Designing an antibody Fv against histidinol-phosphate aminotransferase 2

The target is histidinol-phosphate aminotransferase 2 from Pseudomonadota, possibly a single domain of it: MQDTEYLEEGRRLNESGMLQLQEGFRELGLGWIPSKGNFICVDLGQVAAPVFQGLLREGVIVRPVANYGMPNHLRITIGLPAENSRFLEALAKVLARG

The starting Fv, numbered sequentially along each chain, is: VH: QVQLVQSGAEVKKPGSSVKVSCKASGGTLYDHVVSWVRQAPGQGLEWMGWIIAVAGTTNYAQKFQGRVIITADESSNTAYMELNSLKSEDTAVYYCAKSPPIEEILADPNSYVKAKIWGQGTMVTVSS VL: DIVLTQTPLSLPVSLGDQASISCRSSQSLVDDDGDTYLHWYLQKPGQSPKLLIYKVSNRASGVPDRFSGSGSGTDFTLKISRVEAEDLGVYFCSQTGEGFPLTFGAGTKLELK

Predicted complex (target, then binder):
Amino acid sequence: MQDTEYLEEGRRLNESGMLQLQEGFRELGLGWIPSKGNFICVDLGQVAAPVFQGLLREGVIVRPVANYGMPNHLRITIGLPAENSRFLEALAKVLARG
Amino acid sequence: QVQLVQSGAEVKKPGSSVKVSCKASGGTLYDHVVSWVRQAPGQGLEWMGWIIAVAGTTNYAQKFQGRVIITADESSNTAYMELNSLKSEDTAVYYCAKSPPIEEILADPNSYVKAKIWGQGTMVTVSS
Amino acid sequence: DIVLTQTPLSLPVSLGDQASISCRSSQSLVDDDGDTYLHWYLQKPGQSPKLLIYKVSNRASGVPDRFSGSGSGTDFTLKISRVEAEDLGVYFCSQTGEGFPLTFGAGTKLELK
């Protein structure tokens, strides 16, 4: 296995994972900050702290960014397709509880 | 080359308002953190607030809460700082400063200070 | 609000002297990750501030090694091993917490005797 092939595969997974998360956010009616990195900041349209706690209870770890003056956003690391799906399912569940 | 050009010096009376502009060239402000800092004559630097236009958020230092309004206009690539109910102690040079995009700062917080670009400053004099 | 107290406010020197400037914070500047967001700036007459040191001891790009920062918790020091003419001006400490600059010290003017 060559370093170039590994790097190119990682780039493709990151790109597809980004699209997966964006589509999930669109389906949930949520916005996000455009990113080319390995994470995306979702705009929850509400204070993120209760959502963060709800995700923790679902076994999903995300990063709050309220200390950067963004109390309604969460930083989501882009993972493998199954990990992204698990996060999106947990997010939908948490948001449905109110 | 990225540059921030601020509006010219102003002389104001107590009780009035001032609006200072900060226009960027060579790069966008929209997804960047834009800060406002002032310096009274012979005094230190005083942080006033910042805007992250892409996130729809502003933050103000407690001292200025209720008197300062920071906005940005994406189409003109210009940030603004408006200070209301001016007093003589508001006499100062007002600076805007542009930091990297918010996503870059979230990835590497050191970039916030290491890559900051400052405007030339705008002298605002408040006298009766 | 965190208050940064600089001493001295004025520091007269001769070229070639060692200079030492203190910054004390009203509370610890260590964040949850163990990092300390205390920075130093130099402002020369008629110019905007320029970053010298970030996170206590890291020199910014292009800053000579005669500048060094140290300290921990609430007490921080900037040292200049041999003052040169281009080092004259006002030095500020600043803290950013976990995101943004929220306060500055009042400044220390480094000037010739």

All structures and binding effects described here come from computation, not from laboratory measurement.

The first variant replaces heavy-chain Ile102 with Leu and Ala107 with Val, and predicted affinity is lower. Originally these residues lie against target Met70 and Phe39, respectively. The variant cannot be placed reliably on the target. Both replacements stay hydrophobic, so shape or size may be the difficulty.

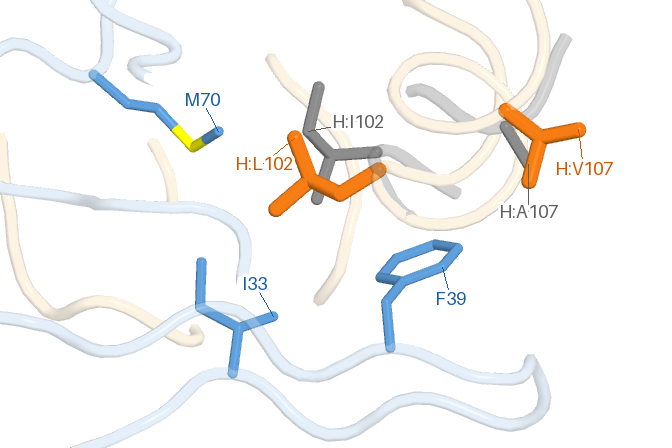
Heavy-chain Ile102 to Leu and Ala107 to Val near target Ile33, Phe39 and Met70, with old side chains gray, new ones orange and target residues blue. These views use one predicted model apiece and draw its polar contacts as dashes; the discussion ignores those that don't recur across predictions.

Changing heavy-chain Val54 to Ile and light-chain Phe100 to Leu gives a variant that is expected to be a stronger binder. The new residues keep the old partners, target Ile33 and Tyr68 respectively, and heavy-chain Ile102 now reaches Ile33 too. A snugger hydrophobic cluster may help, though neither replacement is tested alone. This variant becomes the template.

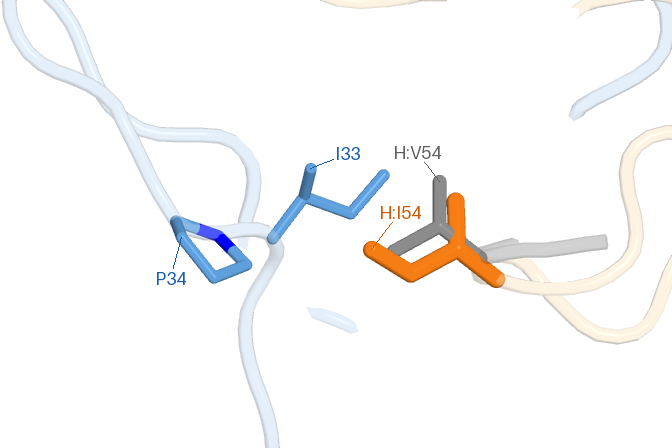
Heavy-chain Val54 to Ile beside target Ile33 and Pro34.

With heavy-chain Trp50 to Val, Ile102 to Glu and light-chain Leu100 to Ala, the Fv is far less likely to bind, by the model. No dependable complex emerges. Smaller side chains replace two that rest on target Tyr68, and a charge arrives beside target Ile33 and Met70, probably undermining nonpolar contact in both places.

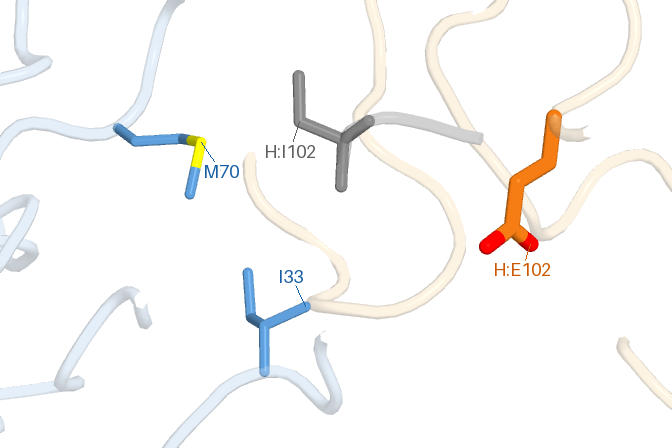
Heavy-chain Ile102 to Glu, overlaid on the template's pose, with target Ile33 and Met70.

Next come heavy-chain Ile102 to Phe, Pro109 to Leu and light-chain Gly99 to Ser, and predicted affinity is lower. Phe102 still meets target Ile33 and Met70, Leu109 makes fuller contact with target Tyr68, and Ser99 only grazes target Asn67, as glycine does. Heavy-chain Glu103, however, loses its hydrogen bond to target Ser35, perhaps because the loop shifts.

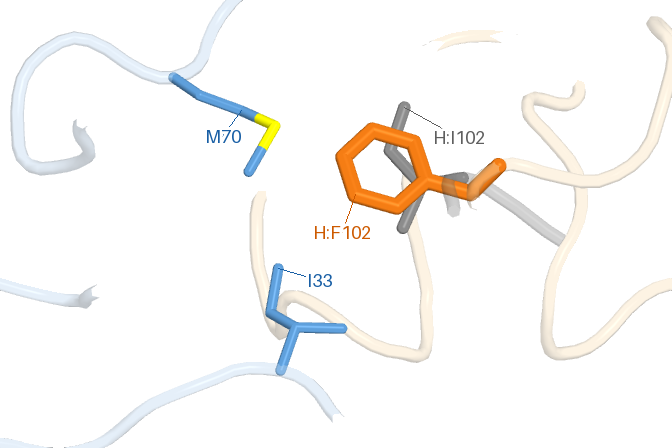
Heavy-chain Ile102 to Phe beside target Ile33 and Met70.

When heavy-chain Gly56 and Pro109 both become Arg, the Fv is more likely to bind, by the model. Position 56, previously without a lasting contact, forms a salt bridge with target Asp43. Arg109 lies against target Tyr68, which proline only brushes; arginine's long chain and flat tip suit aromatic rings. Either contact could contribute, and both replacements enter the template.

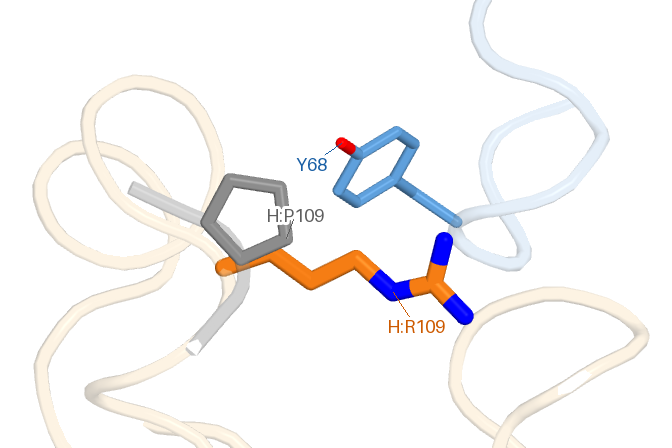
Heavy-chain Pro109 to Arg beside target Tyr68.

Heavy-chain Thr57 to Ser with light-chain Gly99 to Thr is expected to make a weaker binder. Ser57 preserves the hydrogen bond to the backbone of target Gly69, and heavy-chain Glu103 gains one to the backbone of target Gly37. But Thr99 has no lasting contact, and light-chain Leu100 loses both target Tyr68 and its backbone hydrogen bond with target Asn67, which may account for the decline.

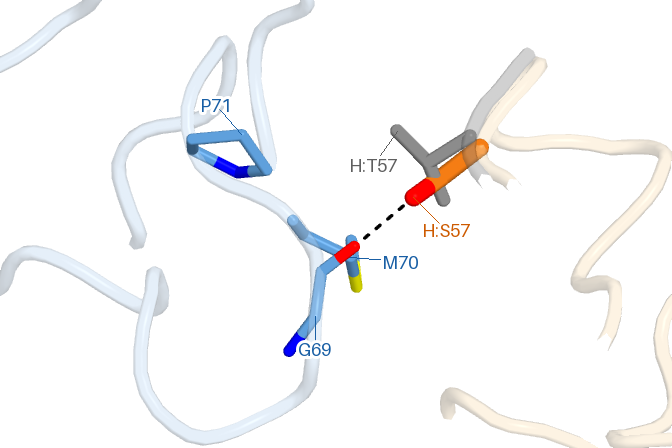
Heavy-chain Thr57 to Ser near target Gly69, Met70 and Pro71.

The same pair, heavy-chain Thr57 to Ser and light-chain Gly99 to Thr, is combined with heavy-chain Glu103 to Ser, and predicted affinity is again below the template's. Ser103 still touches target Ser35 but no longer reaches Phe39, and its hydrogen bond moves from Ser35 to the Pro34 backbone. The same light-chain contacts disappear, so the decline need not come from Ser103.

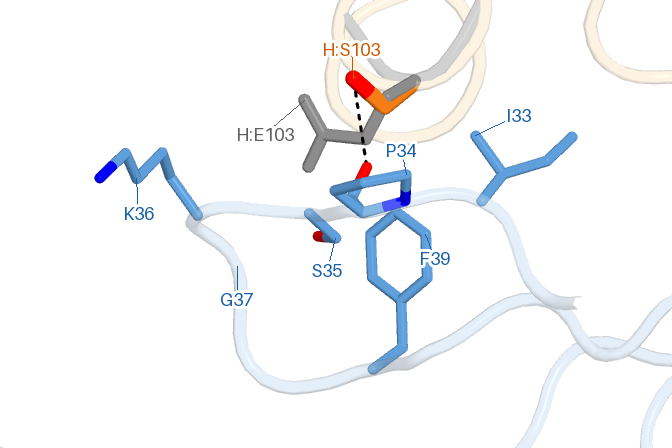
Heavy-chain Glu103 to Ser near target Pro34, Ser35 and Phe39.

A variant with heavy-chain Ile102 to Tyr, Arg109 to Lys and light-chain Gly99 to Tyr is expected to be a much weaker binder. Tyr102 and Lys109 keep their partners, while Tyr99 finds none. Although heavy-chain Glu103 gains a hydrogen bond to the target Lys36 backbone, heavy-chain Thr57 and Leu106 lose theirs to target Gly69 and Arg75, and heavy-chain Ala107 leaves target Phe39. The added bulk may unseat the loops.

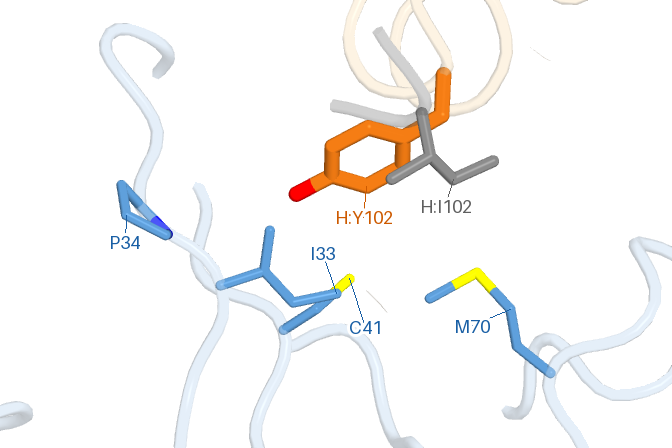
Heavy-chain Ile102 to Tyr near target Ile33 and Met70.

Predicted affinity for heavy-chain Glu103 to Gln, Leu106 to Tyr and Arg109 to Lys is far lower, and the model finds no trustworthy placement. In the template, Leu106 nestles among target Phe39, Val65 and Tyr68 while its backbone hydrogen-bonds to Arg75. Tyrosine may not fit there, although the other replacements also alter contacts, at target Ser35 and Tyr68.

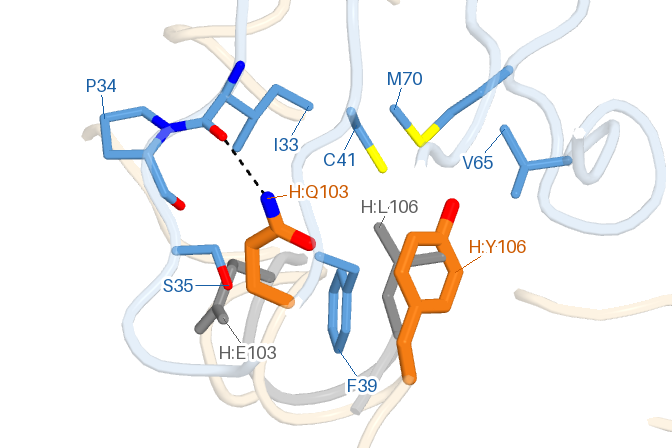
Heavy-chain Leu106 to Tyr and Glu103 to Gln near target Ser35, Phe39 and Val65.

Heavy-chain Glu103 to Ser returns alongside heavy-chain Ala115 to Gly and light-chain Asp35 to Asn, and this variant is more likely to bind, by the model. Ser103 touches target Ser35 but gives up glutamate's hydrogen bond and contact with Phe39. The other two positions stay off the target, and light-chain Leu100 loses its hold on target Asn67 and Tyr68. The contacts do not explain the gain. All three replacements join the template.

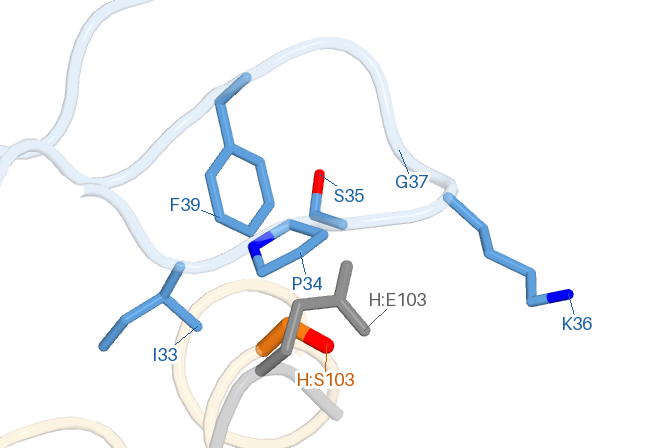
Heavy-chain Glu103 to Ser near target Ser35, Gly37 and Phe39.

Replacing heavy-chain Ile52 with Met, Arg56 with His and light-chain Leu100 with Thr leaves predicted affinity much lower. Met52 still meets target Met70, whereas Thr100 loses even leucine's faint contacts. Histidine, shorter and mostly uncharged, only skims target Asp43, so the missing salt bridge is a plausible cause.

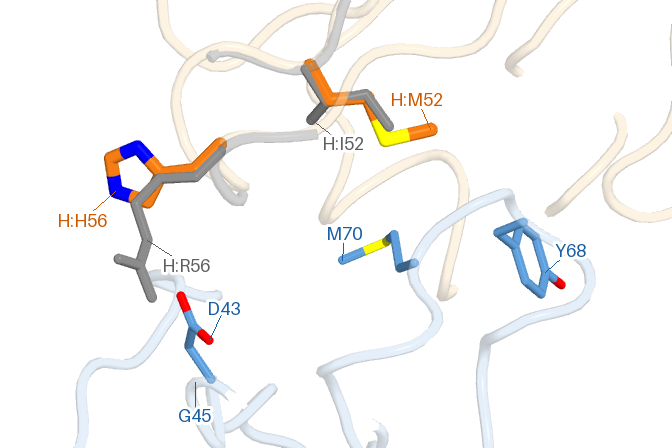
Heavy-chain Ile52 to Met and Arg56 to His near target Asp43 and Met70.

With heavy-chain Leu106 to Arg and Ala107 to Asp, the Fv is expected to be a far weaker binder, and its position becomes uncertain. Both original residues touch target Phe39, and Leu106 also meets Cys41, Val65 and Tyr68. Burying charges on this largely nonpolar surface is probably costly, particularly an arginine near target Arg75.

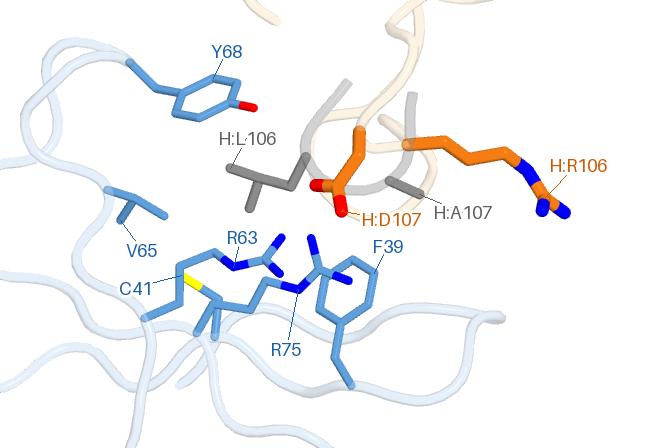
Heavy-chain Leu106 to Arg and Ala107 to Asp, overlaid on the template's pose, with target Phe39, Val65, Tyr68 and Arg75.

The variant carrying heavy-chain Ile54 to Leu, Ile105 to Leu and Tyr112 to Val is much less likely to bind, by the model. The leucines retain target Ile33 and Tyr68, respectively, and position 112 remains off the target. Heavy-chain Ser103 slips from target Ser35, but this hardly explains so large a decline. Altered branching or lost support within the loop might matter.

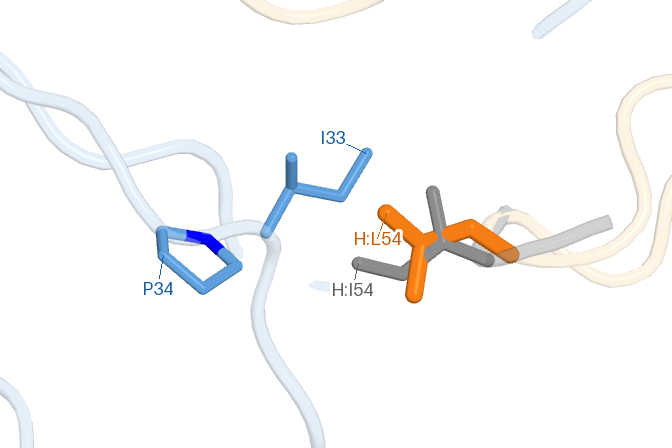
Heavy-chain Ile54 to Leu beside target Ile33 and Pro34.

Restoring the starting residues through heavy-chain Arg56 to Gly, Ser103 to Glu and light-chain Leu100 to Phe yields lower predicted affinity. Glu103 hydrogen-bonds to target Ser35 and the backbones of Lys36 and Gly37, and Phe100 meets target Tyr68. These gains apparently fail to offset losses that include the salt bridge to target Asp43 and the contact between heavy-chain Ile54 and target Ile33.

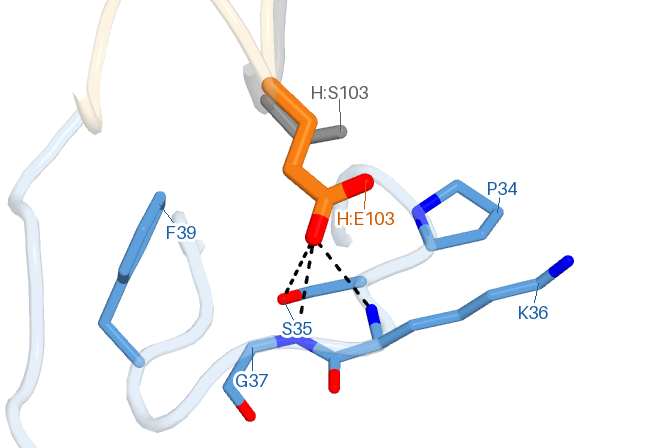
Heavy-chain Ser103 to Glu near target Ser35, Lys36, Gly37 and Phe39.

Putting Phe in place of both heavy-chain Ile54 and Ser103 is expected to produce a much weaker binder. Phe54 touches target Pro34 as well as Ile33, and Phe103 trades target Ser35 for Lys36 and Phe39, while heavy-chain Leu106 loses target Cys41. The rings reach more of the target but may fit it less well.

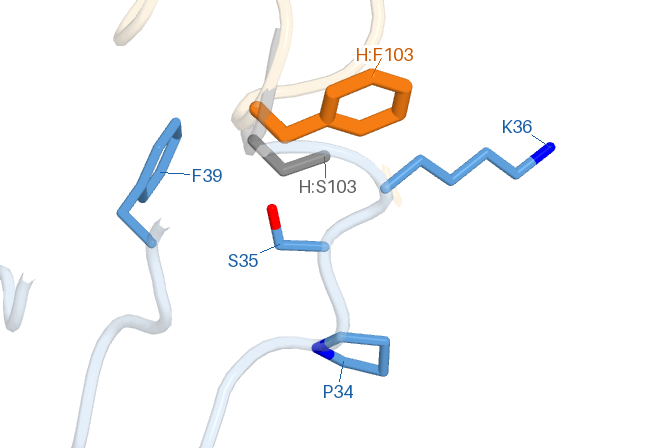
Heavy-chain Ser103 to Phe near target Ser35, Lys36 and Phe39.

For light-chain Gly99 to Thr and Pro101 to Thr, predicted affinity is higher. Where glycine only brushes target Asn67, Thr99 forms a backbone-to-backbone hydrogen bond with it and rests against both Asn67 and Gly69. Light-chain Glu98 also reaches Asn67, and light-chain Leu100 regains target Tyr68. Thr101 makes no lasting contact, but removing proline may let the loop settle differently, since Thr99 misses the target in the earlier variants that keep Pro101. This pair is carried into the template.

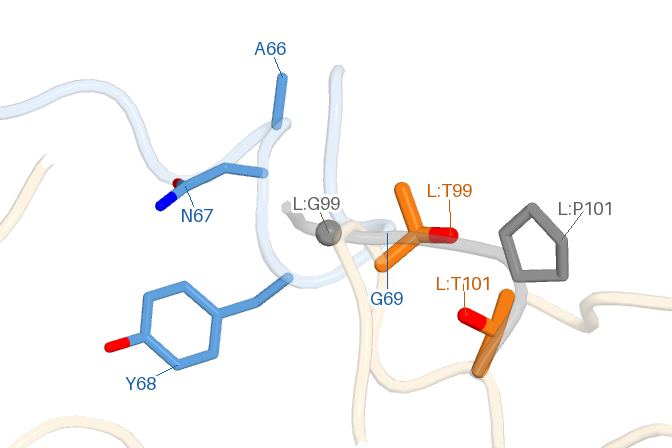
Light-chain Gly99 to Thr and Pro101 to Thr near target Asn67, Tyr68 and Gly69.

Heavy-chain Ile54 to Arg, Ile102 to Ser and light-chain Leu100 to Tyr make the Fv far less likely to bind, by the model. No reliable arrangement is found. Both isoleucines covering target Ile33 give way to polar residues, which probably breaks up that cluster, and a larger ring replaces the leucine beside target Tyr68.

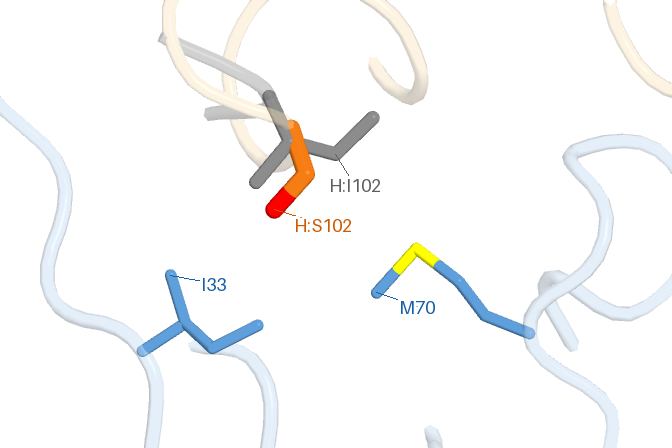
Heavy-chain Ile102 to Ser, overlaid on the template's pose, with target Ile33 and Met70.

A variant pairing heavy-chain Arg56 to Asn with Ile105 to Tyr is expected to be a far weaker binder. Neutral Asn56 loses the salt bridge to target Asp43. Tyr105 remains against target Tyr68, but light-chain Glu98 leaves target Asn67. Lost charge pairing and crowding may both contribute.

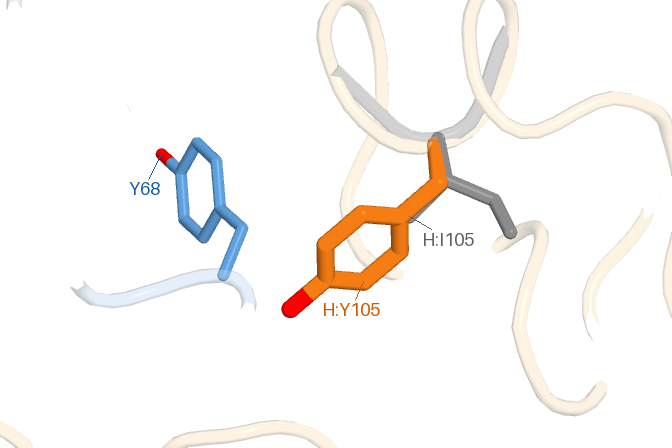
Heavy-chain Ile105 to Tyr beside target Tyr68.

The best design overall is the template with heavy-chain Ile54, Arg56, Ser103, Arg109 and Gly115 and light-chain Asn35, Thr99, Leu100 and Thr101. Its interface is modelled confidently, and its predicted affinity is far higher than that of the starting Fv.

Its sequence is: VH: QVQLVQSGAEVKKPGSSVKVSCKASGGTLYDHVVSWVRQAPGQGLEWMGWIIAIARTTNYAQKFQGRVIITADESSNTAYMELNSLKSEDTAVYYCAKSPPISEILADRNSYVKGKIWGQGTMVTVSS VL: DIVLTQTPLSLPVSLGDQASISCRSSQSLVDDDGNTYLHWYLQKPGQSPKLLIYKVSNRASGVPDRFSGSGSGTDFTLKISRVEAEDLGVYFCSQTGETLTLTFGAGTKLELK

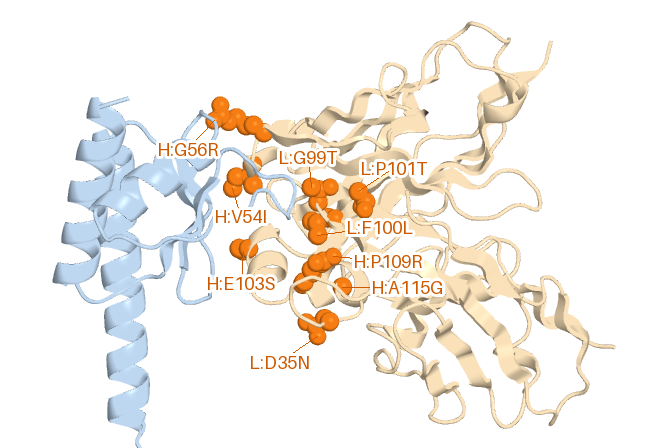
The final complex, with the target pale blue, the binder pale orange and side chains that differ from the start as orange spheres.

For this target, the predictions favor a core of aliphatic side chains. Heavy-chain Ile52, Ile54, Ala55 and Ile102 cover the patch formed by target Ile33 and Met70. Heavy-chain Leu106 fits among target Phe39, Val65 and Tyr68, with its backbone bonded to Arg75 and small heavy-chain Ala107 alongside. Target Tyr68 is also flanked by heavy-chain Ile105 and Arg109 and light-chain Leu100.

Around this core, the predictions favor a long, positive side chain at heavy-chain 56 to pair with target Asp43, and a small serine at heavy-chain 103 beside target Ser35. Heavy-chain Trp50 and Thr57 engage target Gly69, while light-chain Thr99, accompanied by Thr101, bonds to the target Asn67 backbone.

The predictions disfavor variants that remove Arg56 or put charges or aromatic rings at heavy-chain 54, 102 or 106, and even those with Ile to Leu replacements fare worse. Because every variant combines replacements, these preferences are inferences from groups of changes.